Target, a bacterial Pleckstrin homology domain-containing protein from Actinomycetes: MSTVTITADAIEVRLHAAEKAATLRGNLRVPRTAVSSVEVVEDALAATAGLRIGLGVPGHRKLGTWHSLHGKEFVDVRKGQSAVRIRLAGHQYDSLLLGVDDPQAIVRTLDA

Starting design, an 82-residue minibinder: HEDSEEKARLKAEIRRLMNELLEIAKKLGGEYVRNVKRFFYEAWYAAENGSPERLKKIIAILESVLKDLREFAEAAEKLRRQ

The predicted pose of the binder on its target:
Amino acid sequence: MSTVTITADAIEVRLHAAEKAATLRGNLRVPRTAVSSVEVVEDALAATAGLRIGLGVPGHRKLGTWHSLHGKEFVDVRKGQSAVRIRLAGHQYDSLLLGVDDPQAIVRTLDA
Amino acid sequence: HEDSEEKARLKAEIRRLMNELLEIAKKLGGEYVRNVKRFFYEAWYAAENGSPERLKKIIAILESVLKDLREFAEAAEKLRRQ
């Protein structure tokens, strides 16, 4: 499971070695100034759309990059887990969809 | 008139990129072929109903998908040959 850390300057998404291999992505560091919006997503497994490039277990976890006609999203979510969708400007990903233990805390921190 | 010729050229490029994506998906197997085909139907519908500017955006999206999928397929090939 990736971990999400919010600092004064950035949002950091750290991946374990197996996750980096499964997604072909390194850790992500996104400047907080790139954040355009944040919202809680209750059923994150249902919230993705488009072409998946990555590995996963259908119905249990989605991990990787989703391409759609609306943009490119990095996804790491599990069944039964609430998530946040963080929309970005000026970044290679147009959004991040991340399963977290306390999505409301993330929203409060990024809205501040 | 000139927009019609430009749109025809852009649609041809979209078809070329879609075919290239499908060839990579065939190498990966499994659900990738079905998923790429589904993506094709969405992209083609948008292209038939879109302006030349929208078609240029679709091409940029397809080029991004192609880059990511090619890299993924190459890595998967390398792992299989270990």
């Amino acid at each position: 499971m990736s971990t999400v850390t919010i600092t004064a300057d950035a949002i950091e998404v750290r991946l374990h070695a197996a996750e980096k291999a499964a997604t072909l992505r390194g850790n992500l560091r996104v400047p907080r100034t790139a954040v355009s919006s944040v919202e809680v997503v209750e059923d994150a497994l249902a919230a993705t759309a488009g072409l998946r490039i990555g590995l996963g277990v259908p119905g249990h976890r989605k991990l990787g990059t989703w391409h759609s006609l609306h943009g490119k999203e990095f996804v790491d979510v599990r069944k039964g887990q609430s998530a946040v969708r963080i929309r970005l400007a000026g970044h290679q990903y147009d959004s991040l969809l991340l399963g977290v233990d306390d999505p409301q805390a993330i929203v409060r921190t990024l809205d501040a | 008139h000139e927009d019609s010729e430009e749109k025809a050229r852009l649609k041809a490029e979209i078809r070329r990129l879609m075919n290239e994506l499908l060839e990579i998906a065939k190498k990966l197997g499994g659900e990738y072929v079905r998923n790429v085909k589904r993506f094709f139907y969405e992209a083609w519908y948008a292209a038939e109903n879109g302006s030349p500017e929208r078609l240029k955006k679709i091409i940029a999206i397809l080029e991004s998908v192609l880059k990511d999928l090619r890299e993924f397929a190459e890595a998967a090939e390398k792992l299989r040959r270990q």

The target's site includes hydrophobic Leu51 and Ile53 on a strand, Leu24 and Leu69 in loops, and polar Arg25, Arg52, His67 and Lys72. The binder meets it mainly with its second and third helices. Every structure and outcome here comes from computation rather than measurement.

Each variant modifies the working design, the best so far. Residues belong to the binder unless marked as the target's.

## Variant 1

Problem: Does alanine in place of Val36, with arginine in place of Lys57 and tyrosine in place of Phe72, improve complementarity? Val36, on helix 2, touches target Leu51. On helix 3, Lys57 has no steady partner, while Phe72 lies against target Leu24, Ile53 and Gly54.

Solution: Yes, predicted binding improves, and all three changes are kept. Tyr72 retains the packing and adds a hydrogen bond to the backbone of target Ala22. Ala36 only grazes target Leu51, which the binder's Leu21 now reaches, and Arg57 stays unengaged. The new hydroxyl may help, but its share is not isolated.

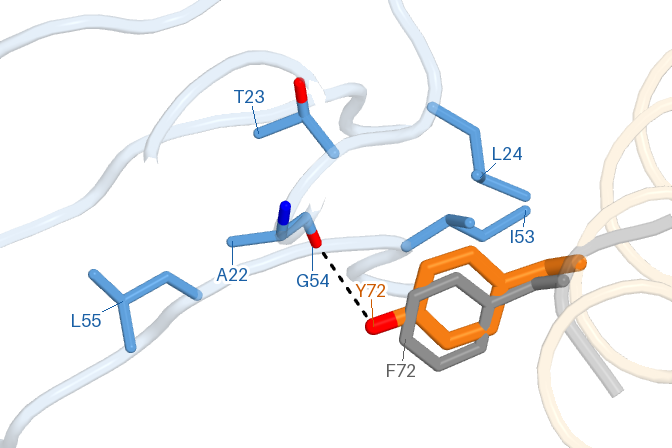
Tyrosine (orange) in place of Phe72 (gray), with target residues including Ala22, Leu24 and Ile53 in blue. The close-ups each come from a single predicted structure, whose polar contacts are dashed; the text counts only contacts that most of the models share.

## Variant 2

Problem: With phenylalanine in place of Tyr32 and glutamate in place of Ala36, would you call the binder stronger or weaker? Tyr32 grazes target residues 52 to 54, and Ala36 grazes target Leu51.

Solution: Neither; the prediction is comparable, and the working design stands. Phe32 forms a backbone hydrogen bond with target Gly54, and Glu36 meets target Leu51, but Glu31 loses its salt bridge to target Arg52. Gains and losses may cancel.

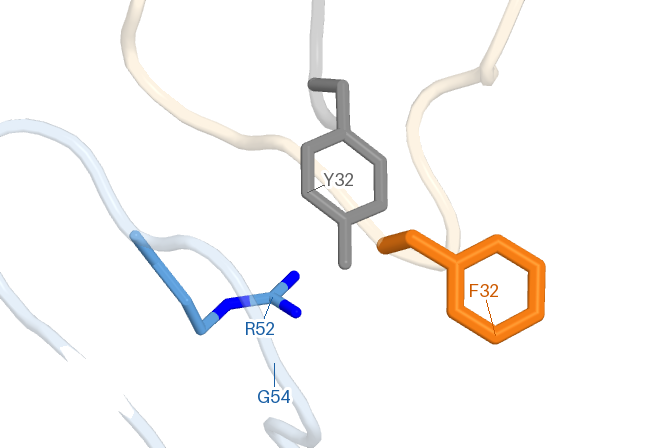
Phenylalanine in place of Tyr32 near target Arg52 and Gly54, the old binder overlaid on the new pose.

## Variant 3

Problem: Is phenylalanine in place of Tyr32, with glutamate in place of Tyr72, expected to increase affinity? Tyr32 skims the target strand, while Tyr72 contacts target Ala22, Leu24, Ile53 and Gly54.

Solution: No; a large decrease is expected, and no reliable complex emerges. Since Phe32 is tolerated in variant 2, the likelier cause is exchanging an aromatic ring for a charge among hydrophobic neighbours.

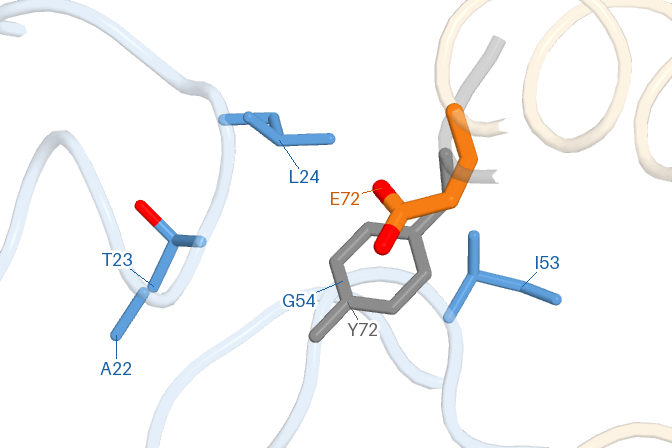
Glutamate in place of Tyr72, with target Ala22, Leu24 and Ile53.

## Variant 4

Problem: Is arginine in place of Glu31, serine in place of Phe39 and phenylalanine in place of Leu69 an improvement or a regression? Glu31 pairs with target Arg52, Phe39 covers target Leu51 and Ser68, and the binder's Leu69 touches target Ile53.

Solution: A large predicted regression, leaving the binder's placement uncertain. Charge repulsion, lost aromatic packing and crowding are all possible causes.

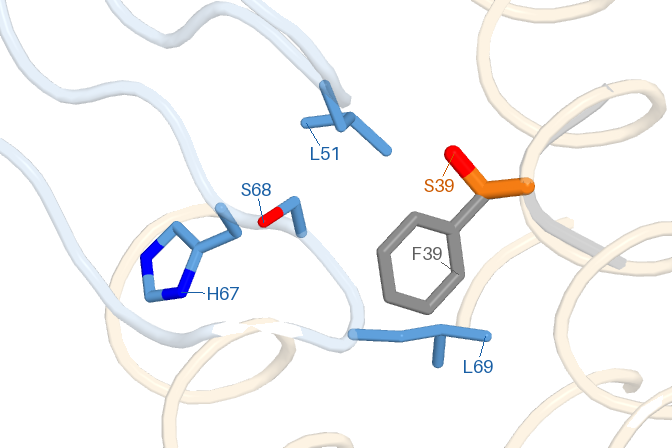
Serine in place of Phe39 near target Leu51 and Ser68, the variant overlaid on the earlier pose.

## Variant 5

Problem: Which direction does binding move with methionine in place of Ile61 and tyrosine in place of Ser64? Ile61 rests on target Leu69, and Ser64 brushes target His67 and Lys72.

Solution: Sharply downward in the prediction, with no dependable arrangement to inspect. Tyrosine may be too bulky here, though methionine could contribute.

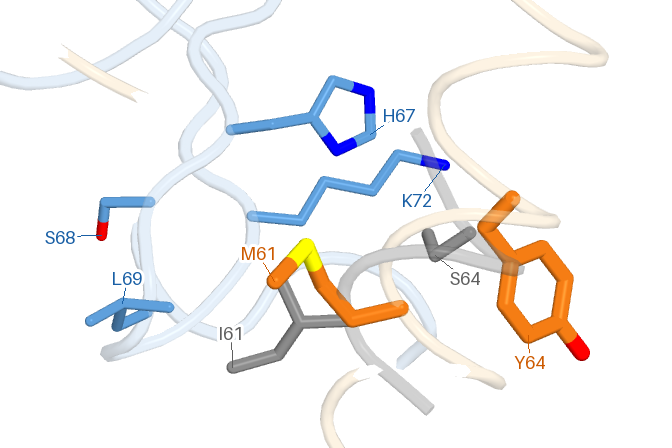
Methionine and tyrosine in place of Ile61 and Ser64, with target His67, Leu69 and Lys72.

## Variant 6

Problem: Does asparagine in place of Phe39, with tyrosine in place of Ala75, improve the fit? Phe39 covers target Leu51 and Ser68, and Ala75 meets target Leu24.

Solution: No, predicted binding worsens greatly. The binder sits differently, with Asn39 hydrogen-bonded to the backbone of target Arg52 and Tyr75 lacking a steady partner. That bond probably cannot replace the lost packing.

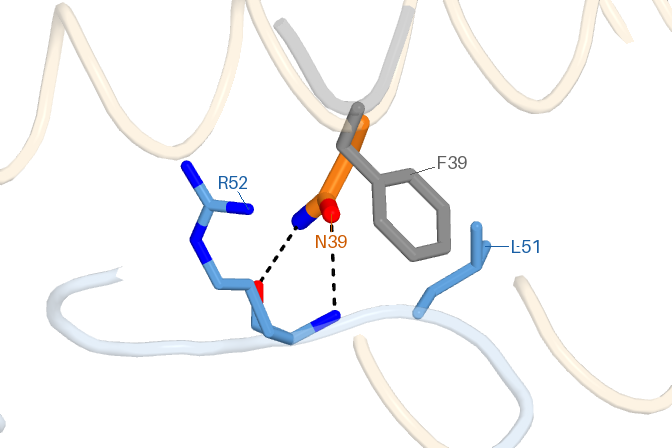
Asparagine in place of Phe39 near target Leu51 and Arg52, the old binder overlaid on the new pose.

## Variant 7

Problem: Would proline in place of Glu31 and methionine in place of Ala43 make a stronger or weaker binder? Glu31 reaches from a loop to target Arg52, and Ala43 grazes target Leu69.

Solution: Neither; predicted binding is comparable, so neither change is kept. Pro31 gives up the salt bridge, Met43 settles against target Leu69, and Asn35 gains hydrogen bonds to the target backbone. These effects may offset one another.

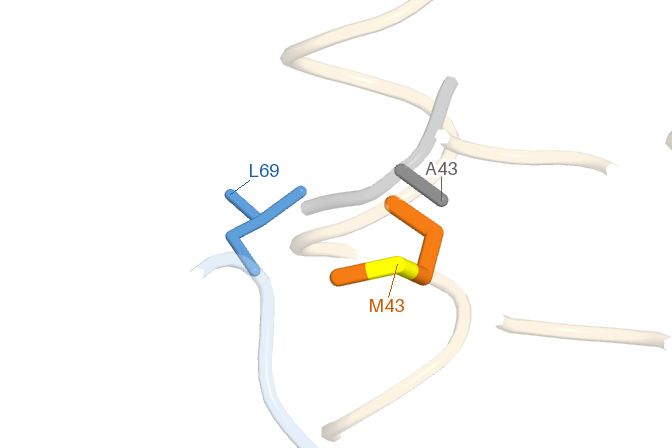
Methionine in place of Ala43, with target Leu69.

## Variant 8

Problem: Is histidine in place of Tyr32, with glycine in place of Val65, expected to increase affinity? Tyr32 skims target residues 52 to 54, while Val65, on helix 3, presses against target Leu51 and His67.

Solution: Yes, an increase is expected, and both changes carry forward. His32 lies against target Arg52, while Gly65 makes little contact. Glu31 loses its salt bridge, but Asn35 hydrogen-bonds to the backbone of target Gly50 and Arg52. Glycine usually destabilizes helices, yet here it may let the target strand approach more closely.

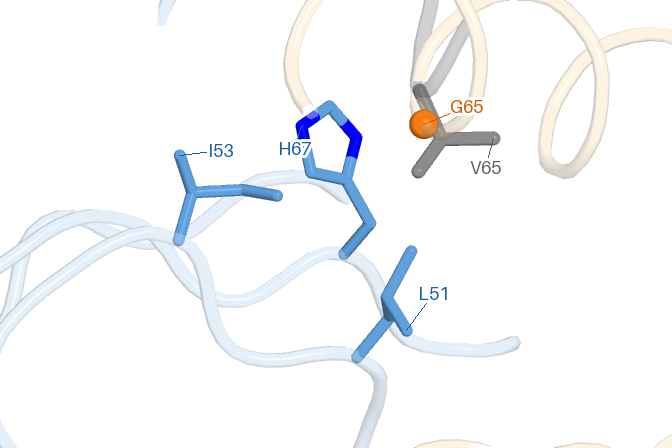
Glycine in place of Val65, with target Leu51, Ile53 and His67.

## Variant 9

Problem: Is tryptophan in place of Phe39, with alanine in place of Ser64, an improvement or a regression? Phe39 now spans target Gly50, Leu51, Ser68 and Leu69, and Ser64 brushes target His67.

Solution: A predicted regression. Trp39 holds only target Gly50 and Leu51, while Ala64 stays marginal. The larger ring seems less suited to bridging the two target segments.

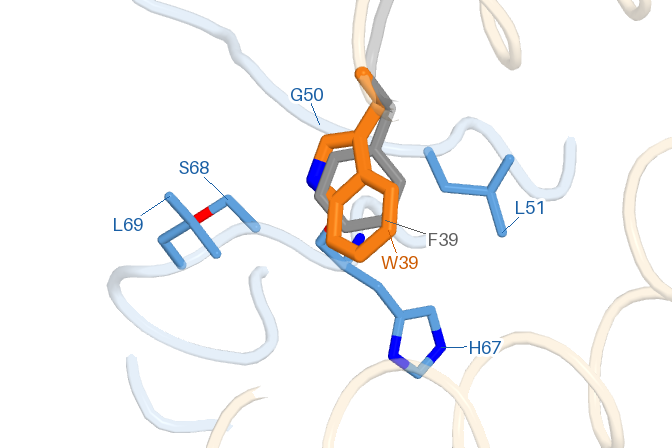
Tryptophan in place of Phe39, with target Gly50, Leu51, Ser68 and Leu69.

## Variant 10

Problem: Which way does binding move with aspartate in place of Glu31 and glycine in place of Ala75? Glu31 now rests on target Pro58, and Ala75 on target Leu24.

Solution: Upward in the prediction, and both changes join the working design. Asp31 restores the salt bridge to target Arg52, while Gly75 scarcely reaches target Leu24. The shorter acid may position its charge better, though neither change is tested alone.

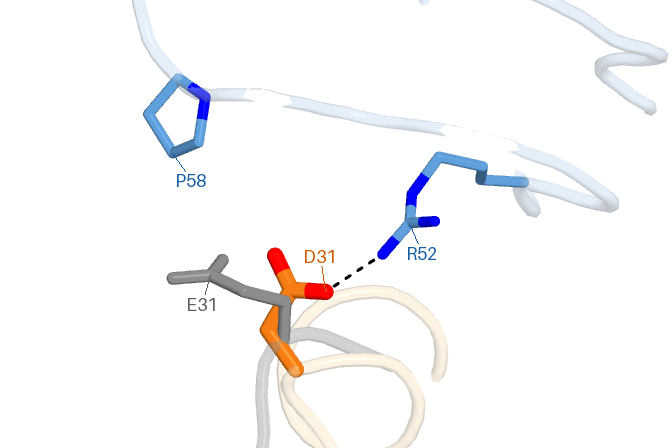
Aspartate in place of Glu31, with target Arg52 and Pro58.

## Variant 11

Problem: Does complementarity improve with tyrosine in place of Gly65, phenylalanine in place of Ala76 and methionine in place of Leu79? Gly65 skims target Leu51, Ile53 and His67, and the other two graze target Leu24.

Solution: No, modelled binding is far worse. Tyr65 packs against the target strand and bonds to its Arg52 backbone, but Asn35 loses its hydrogen bonds there. Phe76 and Met79 find no steady partners. Tyrosine appears to displace a more useful interaction.

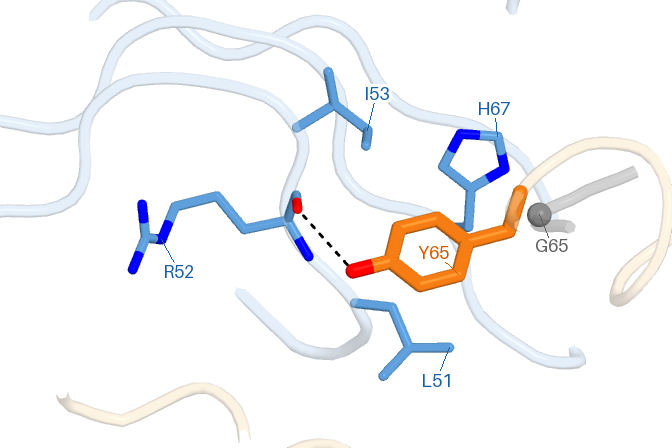
Tyrosine in place of Gly65, with target Leu51, Arg52, Ile53 and His67.

## Variant 12

Problem: With valine in place of Ile61 and glutamate in place of Leu79, is the binder stronger or weaker? Ile61 contacts target Ser68 and Leu69, and Leu79 grazes target Ala21 and Leu24.

Solution: Weaker, by prediction. Val61 touches target His67 and Ser68 but misses target Leu69, while Glu79 remains peripheral. Valine's shorter reach may account for the loss.

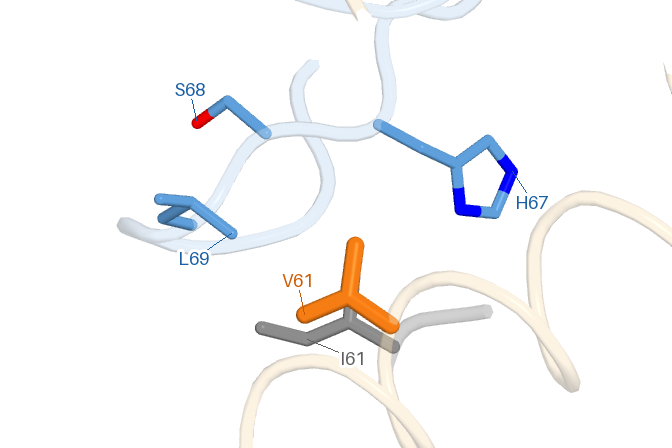
Valine in place of Ile61, with target His67, Ser68 and Leu69.

## Variant 13

Problem: Should methionine in place of both Asn35 and Ala43 increase affinity? Asn35, on helix 2, bonds to the backbone of target Gly50 and Arg52, and Ala43 brushes target Leu69.

Solution: No; a large decrease is expected. Met35 lies against target Leu51 and Arg52 without those bonds. Met43 reaches target Leu69, while Phe39 loses target Ser68 and Leu69. Since variant 7 tolerates Met43, the missing amide is the likelier cause.

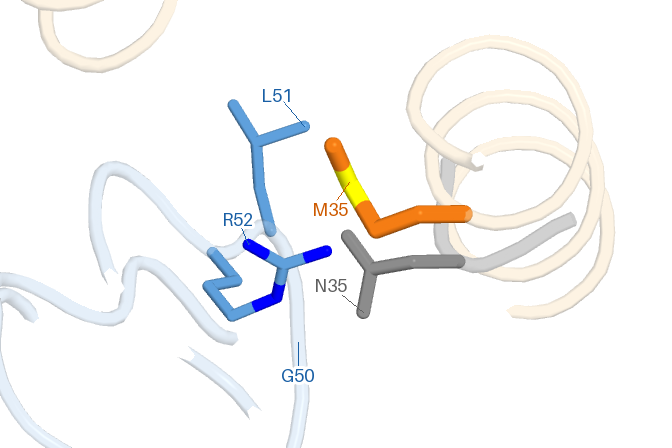
Methionine in place of Asn35, with target Gly50, Leu51 and Arg52.

## Variant 14

Problem: Is alanine in place of Asp31, with tryptophan in place of Phe39, an improvement or a regression? Asp31 pairs with target Arg52, and Phe39 spans target Gly50, Leu51 and residues 67 to 69.

Solution: A computed regression. Ala31 cannot form the salt bridge, and Trp39 misses target His67 and Leu69. Either loss could matter.

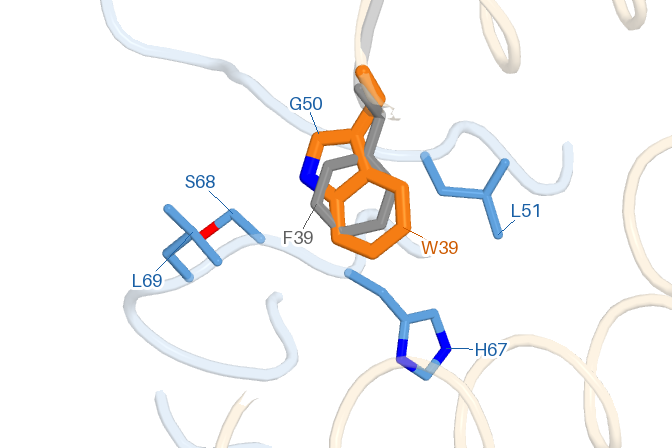
Tryptophan in place of Phe39, with target Leu51, His67 and Leu69.

## Variant 15

Problem: Where does binding go with glutamine in place of Ile61 and glutamate in place of Gly65? Ile61 meets target Ser68 and Leu69, and Gly65 skims target Leu51, Ile53 and His67.

Solution: Steeply downward in the model, with no trustworthy placement. Both changes put polar groups beside hydrophobic target residues, where shedding water is probably costly.

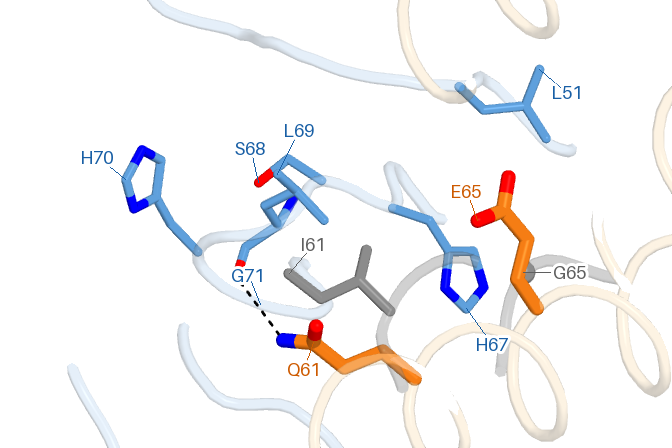
Glutamine and glutamate in place of Ile61 and Gly65, with target Leu51, His67 and Leu69.

## Variant 16

Problem: Does serine in place of Asn35, with isoleucine in place of Glu42, improve the fit? Asn35 bonds to the target backbone and lies against target Arg52, while Glu42 grazes target Leu69.

Solution: No, predicted binding worsens. Ser35 keeps the hydrogen bonds but loses the packing, Asp31's salt bridge disappears, and Ile42 stays marginal. Asparagine may also help hold target Arg52 in position.

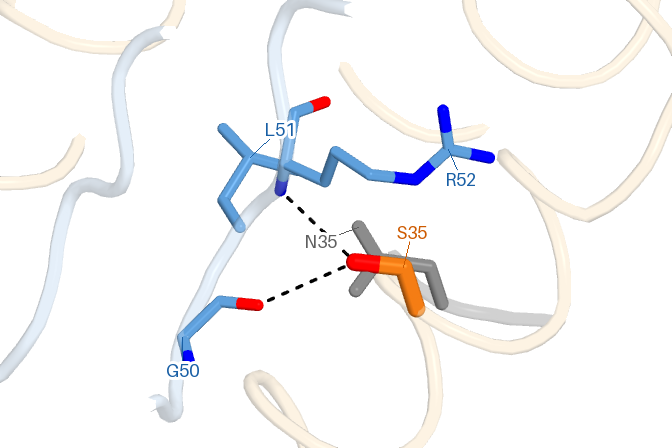
Serine in place of Asn35, with target Gly50, Leu51 and Arg52.

## Variant 17

Problem: Would tyrosine in place of Ala43 and tryptophan in place of Leu69 give a stronger or weaker binder? Ala43 brushes target Leu69, while the binder's own Leu69 rests on target Ile53.

Solution: Much weaker, by prediction, and without a credible complex. The large rings may crowd the interface, but no contacts are available to confirm this.

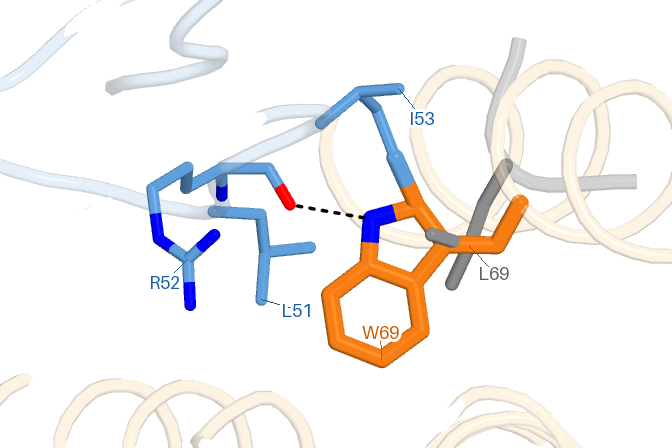
Tryptophan in place of the binder's Leu69, with target Leu51, Arg52 and Ile53.

## Variant 18

Problem: Is tyrosine in place of Gly65, with serine in place of Glu71, expected to raise affinity? Gly65 skims target Leu51, Ile53 and His67, and Glu71 grazes target Leu24.

Solution: No; a large decrease is expected. Ser71 remains peripheral, while Tyr65 again bonds to the backbone of target Arg52 and Asn35 loses its hold. The same pattern in variant 11 points to the tyrosine.

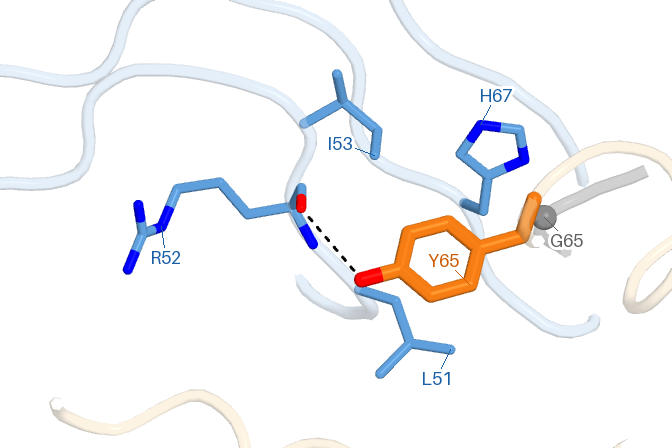
Tyrosine in place of Gly65, with target Leu51, Arg52, Ile53 and His67.

## Variant 19

Problem: Is phenylalanine in place of Leu21, glutamine in place of Gly65 and glycine in place of Ala76 an improvement or a regression? Leu21, on helix 1, meets target Leu51, Gly65 skims the same strand, and Ala76 grazes target Leu24.

Solution: A large predicted regression, with the binder's position unresolved. Crowding at position 65 would fit the earlier variants, though the other changes may contribute.

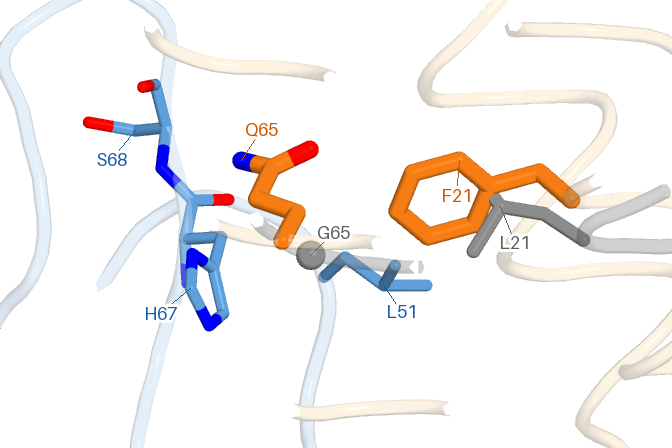
Glutamine and phenylalanine in place of Gly65 and Leu21, with target Leu51, His67 and Ser68.

## What the target wants

The best design is variant 10, which also carries the changes from variants 1 and 8. It is predicted to bind far better than the start, with a confidently modelled interface.

Its sequence: HEDSEEKARLKAEIRRLMNELLEIAKKLGGDHVRNAKRFFYEAWYAAENGSPERLKRIIAILESGLKDLREYAEGAEKLRRQ

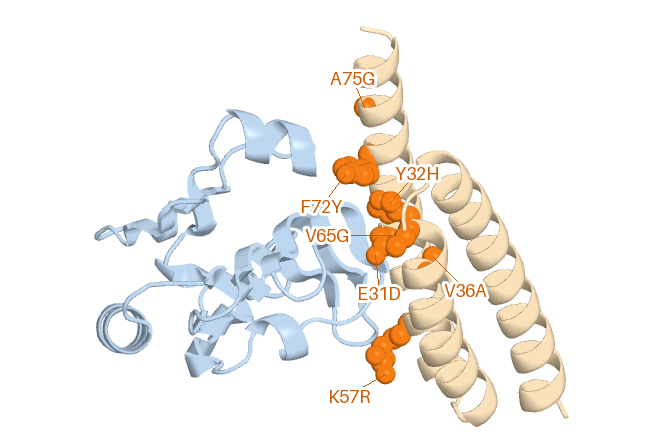
The whole complex, target pale blue and binder pale orange, with side chains that differ from the start as orange spheres.

The predictions favor two aromatic anchors: Phe39, spanning the target from Leu51 to Leu69, and Tyr72, packed against target Leu24 and Ile53 while bonding to the backbone of target Ala22. Around them, the binder's aliphatic Leu21, Ile61 and Leu69 cover target Leu51, Leu69 and Ile53, respectively.

Among polar groups, they favor Asn35 against the target backbone and Asp31 opposite target Arg52. Asp68 pairs with target Arg25 and Lys72 and bonds to target His67, though no variant tests it.

Position 65 appears best left tiny. Bearing in mind that the changes always come in groups, the predictions argue against bulky or charged residues there, polar replacements for either aromatic anchor, tryptophan at 39, and new contacts that cost Asn35 its hydrogen bonds.